# Mutating a helical minibinder against a DUF5615 domain-containing protein

The binder covers a surface of a DUF5615 domain-containing protein formed by a helix, the strands near the C-terminus and their adjoining loops. Phenylalanines and small hydrophobic residues make up one part of this surface, with arginines and lysines around them. The 73-residue binder meets it with its second and third helices.

Target sequence: MRFLVDECTGSKVARWLRDRGYEVFSVYDEARGISDDEVLEKALNENWILITNDKDFGDKVFREGSSHRGIVFLRLENERATNKINKLQLLLENYADRLPEQFVVVTENKVRFASP

Starting binder: GLEEAYQKLNNFIEELGVDWERLSPPKKRAVRMAFSFLEDIAEDIESGDANPEELMREIDELFELLEKVLAEQ

Here is the predicted structure of the unmutated complex.
């Protein structure tokens, strides 16, 4: 699987995913400052599963009915990189085969899946 | 419960006067995603793992987003 890590999600998350053997594009490290539309377009055209923790970005995707190849939306109260990584580890251990093409919402206590 | 949430969604669509056939493809995708989230919430209710207050908050947020989607042309 290939992950596009949004700018606000951060480079520590991207590094952790790379260390686990995933192909990763980090917006923070490689394309800082690009818009949400540019991030979505890149993820769609290049077949990335997008990882973001920006609420406005998640709401935009929902409201506009944006096309995607999979989105992991981290809705965490604790936004430290270690917490993001812990939740992603659990997500990948339990649900990796369900992430493609799905809109996935991860909170402190649960994972929700939605098909467009 | 879940049946009440689905009834609220259907009533909400009717009250706004939205004709399903007139919805653009992005708006149809948004509505379908809302139904998909409601089904996921239903599974949590059936499993007994859910906090009722958290679930109602999620449902309320969903309706707020849908209202914005359906208010756009």
């Amino acid at each position: 699987m290939r992950f596009l890590v949004d700018e606000c999600t951060g480079s520590k998350v991207a590094r952790w995913l790379r260390d686990r053997g995933y192909e990763v594009f980090s917006v923070y490290d490689e394309a800082r400052g690009i818009s949400d539309d540019e991030v979505l377009e890149k993820a769609l055209n290049e077949n990335w599963i997008l990882i973001t923790n920006d609420k406005d970005f998640g709401d935009k995707v929902f409201r506009e009915g944006s096309s995607h190849r999979g989105i992991v939306f981290l809705r965490l109260e604790n936004e430290r990189a270690t917490n993001k990584i812990n939740k992603l580890q659990l997500l990948l251990e339990n649900y990796a085969d369900r992430l493609p093409e799905q809109f996935v919402v991860v909170t402190e206590n649960k994972v929700r899946f939605a098909s467009p | 419960g879940l049946e009440e949430a689905y009834q609220k969604l259907n009533n909400f669509i009717e009250e706004l006067g939205v004709d399903w056939e007139r919805l653009s493809p992005p708006k149809k995708r948004a509505v379908r995603m809302a139904f998909s989230f409601l089904e996921d919430i239903a599974e949590d209710i059936e499993s007994g793992d859910a906090n009722p207050e958290e679930l109602m908050r999620e449902i309320d947020e969903l309706f707020e987003l849908l209202e914005k989607v359906l208010a756009e042309q």

All structures and changes in binding are computed predictions, unconfirmed by measurement. Each candidate is made from, and compared with, the best design so far, called the template.

## Asp40 to Thr, Glu58 to Asp, Leu62 to Gln

These binder mutations are predicted to weaken binding to the target. In the template, Asp40 and Glu58 form salt bridges with target Arg112, Glu58 also pairs with Lys110, and Leu62 rests against target Phe62. The candidate has no reliable pose. Removing one acid, shortening another and making a hydrophobic contact polar could each contribute.

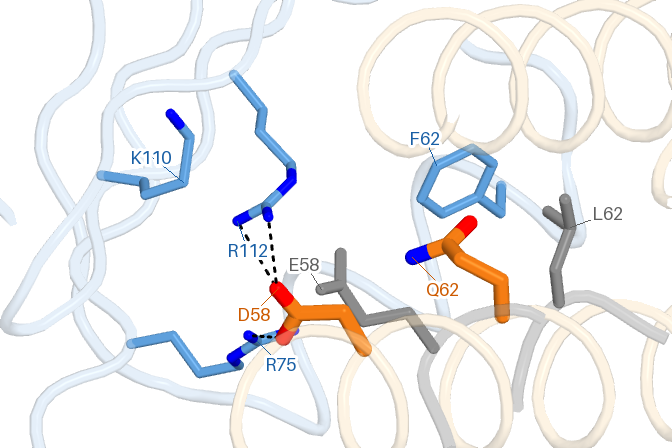
Glu58 to Asp and Leu62 to Gln near target Phe62, Lys110 and Arg112, with old side chains gray, new ones orange and target residues blue. In every panel, a dashed line is a polar contact in that particular model; the text counts only contacts that most of the models share.

## Ala30 to Ile, Ser36 to Ile

This variant is expected to engage the target less strongly than the template does. On helix 2, Ala30 touches target Phe62, while Ser36 lies against Ala114 and hydrogen-bonds to the Ser115 backbone. Isoleucine is bulkier than either and its side chain cannot hydrogen-bond, which may explain why no dependable pose emerges.

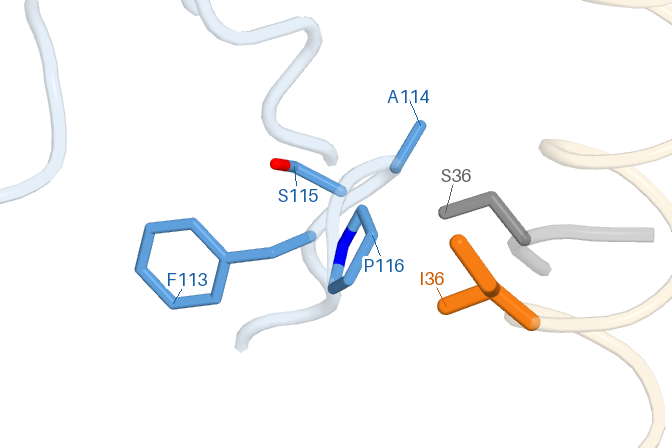
Ser36 to Ile beside target Ala114 and Ser115.

## Phe37 to Asn, Glu54 to Lys

In this variant, the modelled association with the target is weaker than in the template. Phe37, on helix 2, covers target Phe103, Val105 and Ala114, whereas Glu54, on helix 3, only grazes Asn109 and Lys110. The new pose is uncertain. Asparagine probably suits the hydrophobic patch poorly, and the added lysine may repel Lys110.

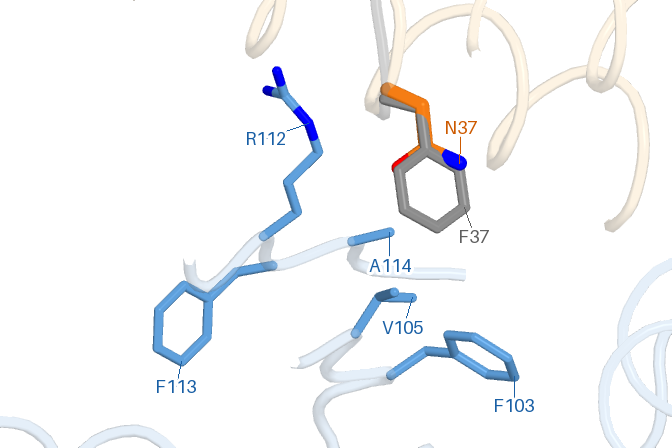
Phe37 to Asn, laid onto the template's pose, near target Phe103, Val105 and Ala114.

## Arg29 to Ser, Met33 to Trp

Built from the template, this variant is the weaker predicted binder. Arg29 hydrogen-bonds to the backbone of target Gly65, and Met33 fits against Phe62 and Phe103. The candidate cannot be placed with confidence. Serine may be too short to reach the Gly65 loop, and rigid tryptophan may not fit where flexible methionine does.

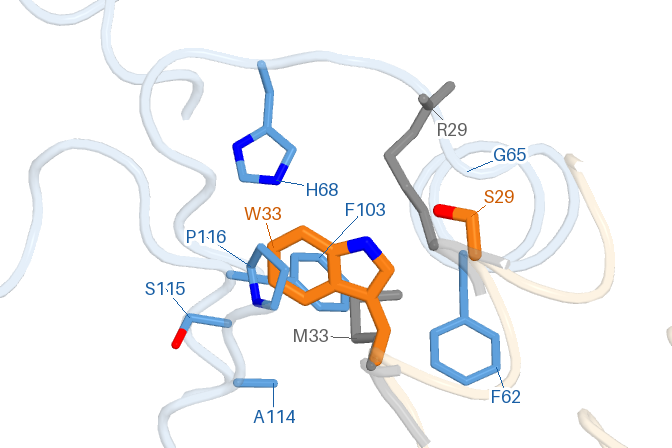
Met33 to Trp and Arg29 to Ser near target Phe62, Gly65 and Phe103.

## Phe37 to Val, Asp40 to Asn, Ile41 to Trp

These mutations likely make the binder looser than the template in the prediction. All sit on helix 2, where Phe37 covers the target's hydrophobic strand residues and Asp40 and Ile41 contact Arg112. With a ring removed, a charge lost and bulk added at once, and no trustworthy pose, the cause remains open.

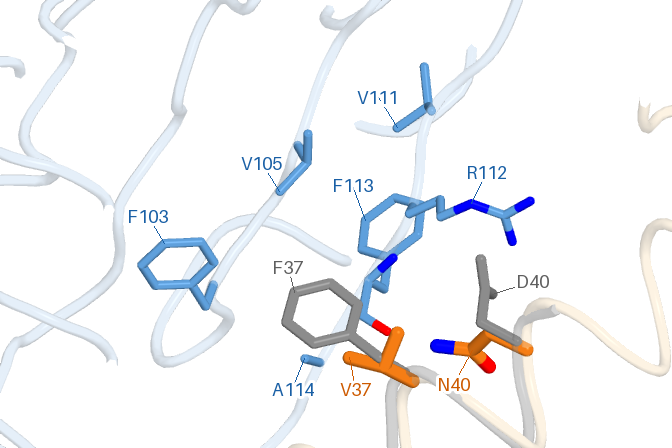
Phe37 to Val and Asp40 to Asn, laid onto the template's pose, near target Phe103, Val105 and Arg112.

## Ile41 to Ser, Leu65 to Ile

Together, these mutations weaken predicted binding. Ile41 lies against target Arg112, and Leu65, on helix 3, against Asp59 and Phe62. The candidate's placement is unclear. Serine gives up nonpolar surface that can shield an arginine's stem, whereas isoleucine keeps leucine's hydrophobicity and only moves its branch.

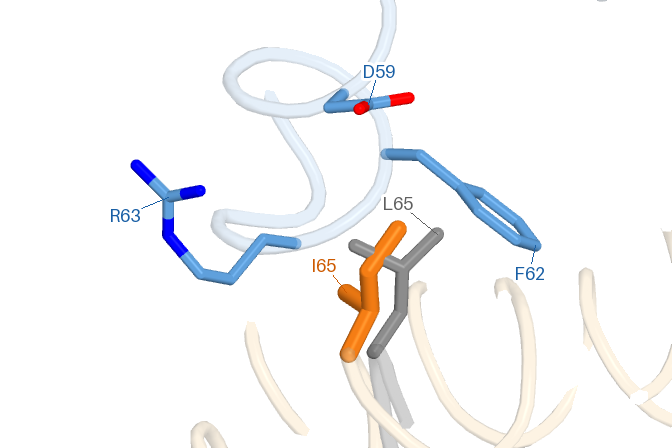
Leu65 to Ile beside target Asp59, Phe62 and Arg63.

## Pro26 to Trp, Asp40 to Leu, Lys68 to Phe

The variant is computed to engage the target less strongly than the template does. Pro26 only brushes target Glu64 and Gly65, and Lys68 hardly reaches Arg63, while Asp40 forms a salt bridge with Arg112. No convincing pose results. Leucine offers Arg112 no polar side chain, and the new rings may be poorly accommodated at the charged rim.

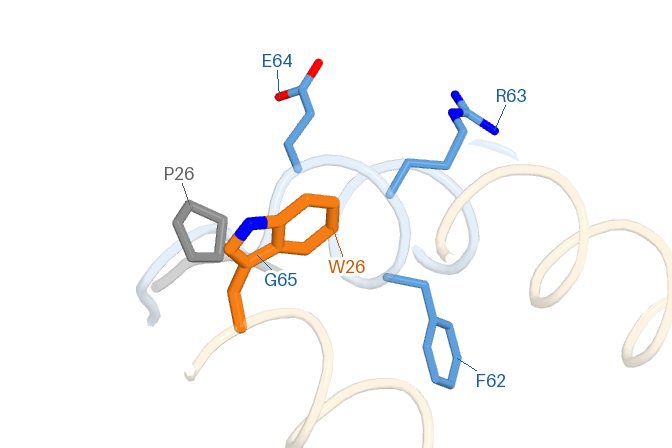
Pro26 to Trp near target Glu64 and Gly65.

## Glu54 to Asp, Glu58 to Tyr

With these mutations, the predicted hold on the target is weaker than the template's. Glu54 makes only marginal contact, but Glu58, a turn further along helix 3, pairs with target Lys110 and Arg112. The pose is again unresolved. Tyrosine cannot form those salt bridges, a plausible cost beside a basic strand.

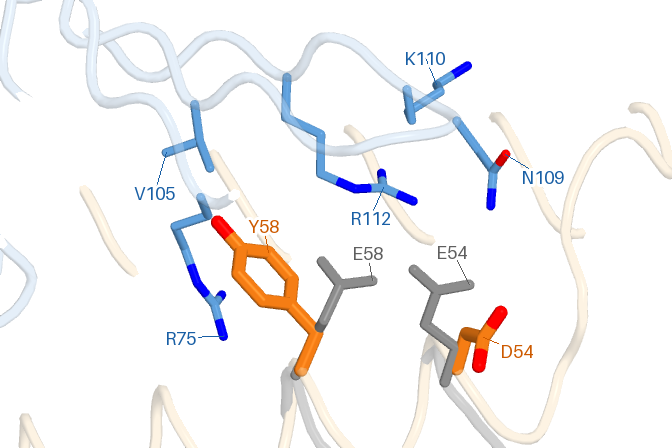
Glu58 to Tyr and Glu54 to Asp near target Asn109, Lys110 and Arg112.

## Pro26 to Lys, Ser36 to Gln, Glu61 to Asp

Derived from the template, this variant is by far the stronger predicted binder. Lys26, like the proline, only skims target Glu64 and Gly65. Gln36 preserves serine's contact with Ala114 and hydrogen bond to the Ser115 backbone. Asp61 keeps the salt bridge to Arg75 and now also packs against it.

Elsewhere, binder Ala30, Ala34 and Asp44 gain packing on target Arg63, Phe62 and Lys110, respectively, although Glu58 loses its salt bridge to Lys110. The helices may seat better overall, but these modest shifts do not fully explain so large a gain. All three mutations enter the template.

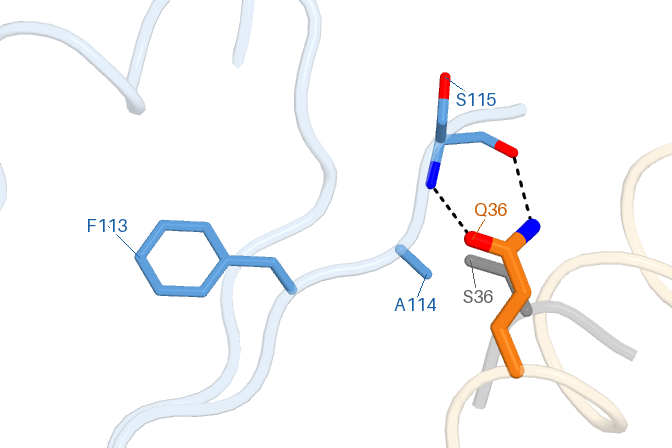
Ser36 to Gln beside target Phe113, Ala114 and Ser115.

## Arg29 to Glu, Ala30 to Tyr, Glu54 to Tyr

These mutations likely make a far looser binder than the template, as modelled. Glu29 still touches target Pro116 but loses arginine's hydrogen bond to Gly65. Tyr54 lies against Glu77 and Asn109, without the hydrogen bonds that Glu54 makes to Thr107 and Asn109 in this template. Position 30 shifts from Arg63 to Phe62, and binder Leu62 loses contact with that ring, suggesting that Tyr30 crowds it.

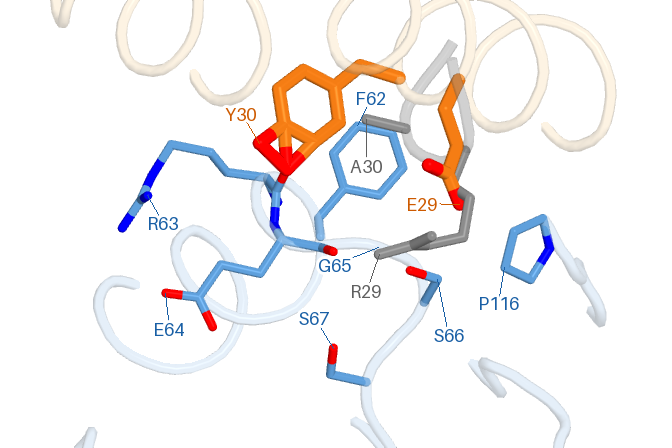
Ala30 to Tyr and Arg29 to Glu near target Phe62, Arg63, Gly65 and Pro116.

## Asn51 to Pro, Leu65 to Ile

This pair of mutations strengthens predicted binding to the target. Asn51, in the loop before helix 3, has no steady contact, whereas Pro51 rests on target Asn109 and may stiffen the loop. Ile65 retains Asp59 and Phe62 and also reaches Arg63. Because Ile65 earlier fared worse alongside Ser41, its value may depend on context, or Ser41 may have caused that loss. Both mutations are carried forward.

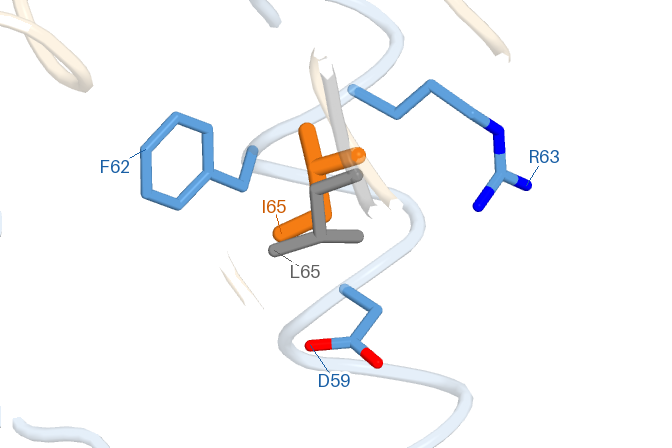
Leu65 to Ile against target Asp59, Phe62 and Arg63.

## Asp44 to Glu, Arg57 to Gly, Glu58 to Ser

This variant is predicted to engage the target far less strongly than the template does. Glu44 keeps aspartate's salt bridge to target Arg112 but loses Lys110. Gly57 forfeits the salt bridge to Glu77, and Ser58 no longer reaches Thr107 or Arg112. Binder Pro51 and Glu54 also lose packing on Asn109. The start of helix 3 appears to loosen as its charge pairs go, and glycine may destabilize the helix itself.

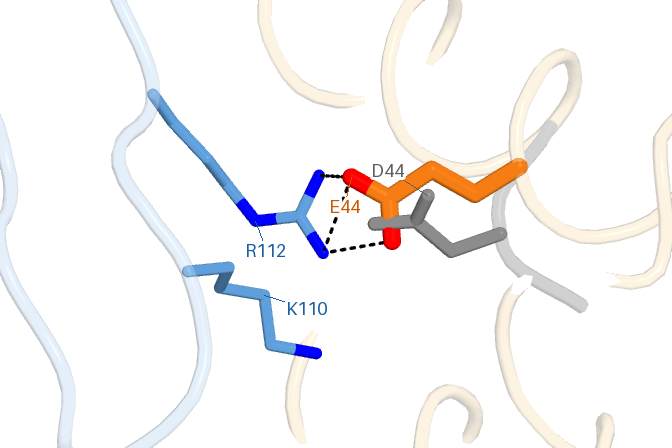
Asp44 to Glu beside target Lys110 and Arg112.

## Asp40 to Asn, Arg57 to Phe

In this variant, the computed association is weaker than in the template. Asn40 trades the salt bridge with target Arg112 for hydrogen bonds to the same residue. Phe57 finds no steady partner in place of Glu77, and binder Pro51 slips off Asn109. Since position 40 stays engaged, the missing Arg57 salt bridge is a plausible cause, though it is not isolated.

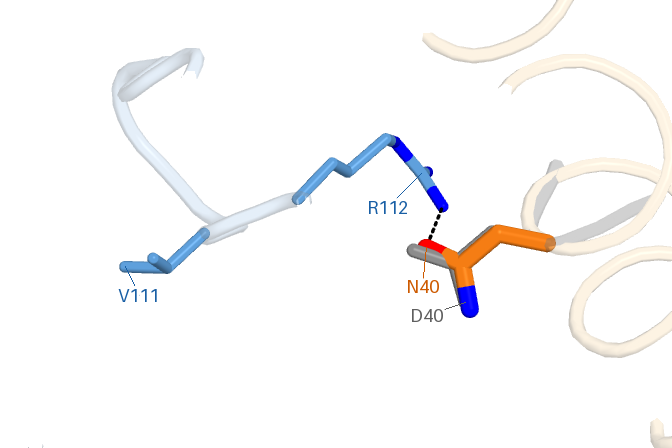
Asp40 to Asn beside target Val111 and Arg112.

## Arg29 to Ser, Phe37 to Val, Ala50 to Phe

Made from the template, this variant is much the weaker predicted binder. Phe37 spans target Phe62, Phe103, Val105 and Arg112 through Ala114, but Val37 only grazes Arg112 and Ala114. Ser29 loses the Gly65 hydrogen bond and scarcely meets Pro116, while Phe50 touches Lys110 as alanine does. A new salt bridge from binder Lys26 to target Glu64 apparently cannot offset the underfilled center.

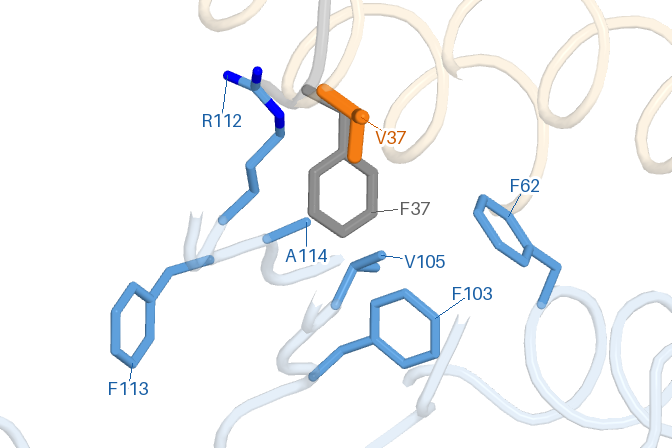
Phe37 to Val facing target Phe62, Phe103, Val105 and Ala114.

## Phe37 to Tyr, Asp49 to Pro, Ile65 to Ala

These mutations likely leave the binder far looser than the template, by prediction. Phe37 fills the hydrophobic center, Ile65 lies along target Asp59, Phe62 and Arg63, and Asp49 sits in a loop just within reach of Lys110. No reliable pose is found. Tyrosine may bury an unpaired hydroxyl, alanine removes packing surface, and proline could distort the loop.

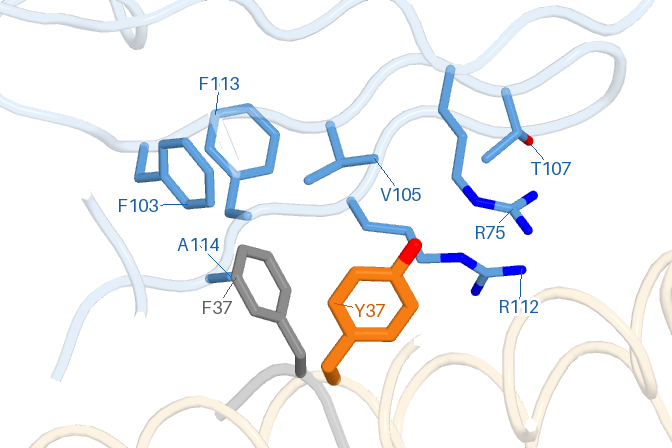
Phe37 to Tyr near target Phe103, Val105, Thr107 and Arg112.

## Lys26 to Met, Gln36 to Arg

These binder mutations are expected to weaken binding. Met26 gains contact with target Arg63, but Arg36 only brushes Phe113 and Ala114 and lacks glutamine's hydrogen bond to Ser115. Binder Arg29 also loses Gly65 and Pro116. Despite gains elsewhere, including a salt bridge from binder Glu64 to target Lys55, helix 2 seems less well anchored to the target's C-terminus.

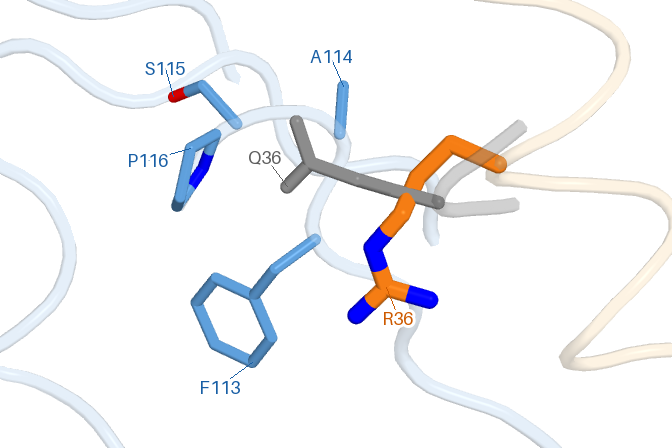
Gln36 to Arg beside target Ala114, Ser115 and Pro116.

## Arg29 to Ile, Asp40 to Ser, Ala50 to Gly

The variant is modelled to engage the target more strongly than the template does. Ile29 gives up the hydrogen bond to target Gly65 but packs on both Gly65 and Pro116. Ser40 replaces the Arg112 salt bridge with hydrogen bonds, much as Asn40 does in a weaker-scoring candidate, so those bonds alone do not explain the gain.

Gly50 has less contact with Lys110 than alanine, yet binder Asp49 gains a hydrogen bond to that residue and Glu54 gains one to the Glu108 backbone, perhaps because the binder's loop bends more freely. The template takes on all three mutations.

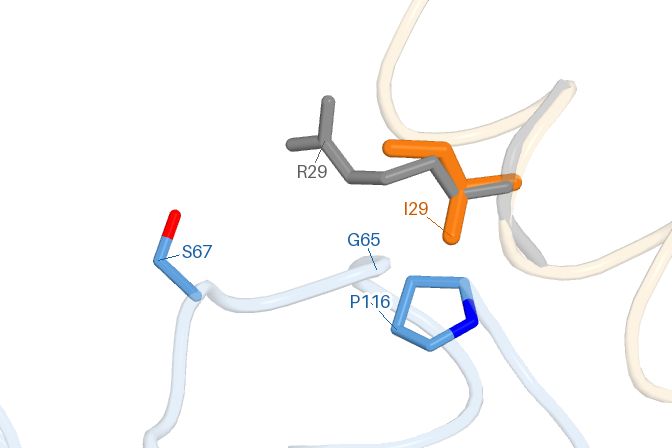
Arg29 to Ile near target Gly65, Ser67 and Pro116.

## Phe12 to Leu, Phe37 to Leu

In this variant, the predicted grip on the target is weaker than in the template. Position 12, on helix 1, makes no steady target contact with either side chain, though it could affect the binder's fold. Leu37 keeps target Phe62, Arg112 and Ala114 but loses Phe103, Val105 and Phe113. Leucine appears too small to cover the whole patch.

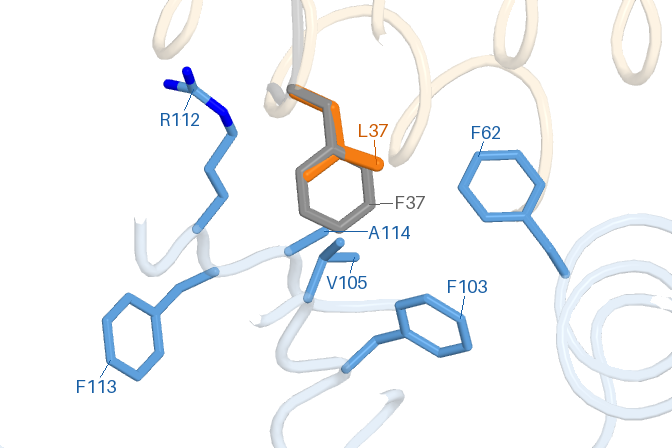
Phe37 to Leu facing target Phe62, Phe103, Val105 and Phe113.

## The final design and what the target favors

The best design carries Lys26, Ile29, Gln36, Ser40, Gly50, Pro51, Asp61 and Ile65. It has a confidently modelled interface and is predicted to bind far better than the starting design.

Final binder: GLEEAYQKLNNFIEELGVDWERLSPKKKIAVRMAFQFLESIAEDIESGDGPPEELMREIDDLFEILEKVLAEQ

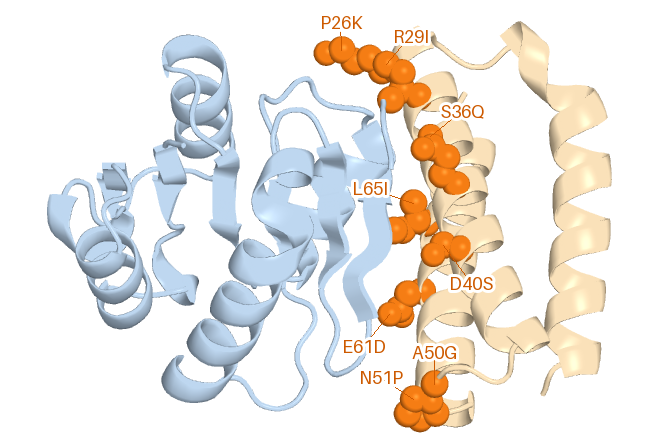
The final complex, with the target pale blue, the binder pale orange and side chains that differ from the start as orange spheres.

Because mutations always come in groups, each positional preference is an inference. The predictions favor a hydrophobic center, with binder Phe37 and Met33 against target Phe62, Phe103 and Ala114. Every candidate that replaces Phe37, whether with a smaller, polar or hydroxylated side chain, fares worse. Small Ala30 and aliphatic Leu62 and Ile65 complete the cover of target Phe62, while Ile29 suits Gly65 and Pro116.

Around this center, the predictions favor complementary charges: Asp44 and Glu58 at target Arg112, Asp44 and Asp49 at Lys110, Asp61 at Arg75, and Arg57 opposite Glu77. Glu54 and Pro51 suit the loop around Asn109, and Ile41 supports Arg112. Position 36 appears to need a neutral hydrogen-bonding side chain for Ser115, and position 40 can do without its charge when it is serine. The changes to avoid are shrinking Phe37, adding bulk at positions 30 or 33, and removing or shortening the side chains at 41, 54, 57 and 58.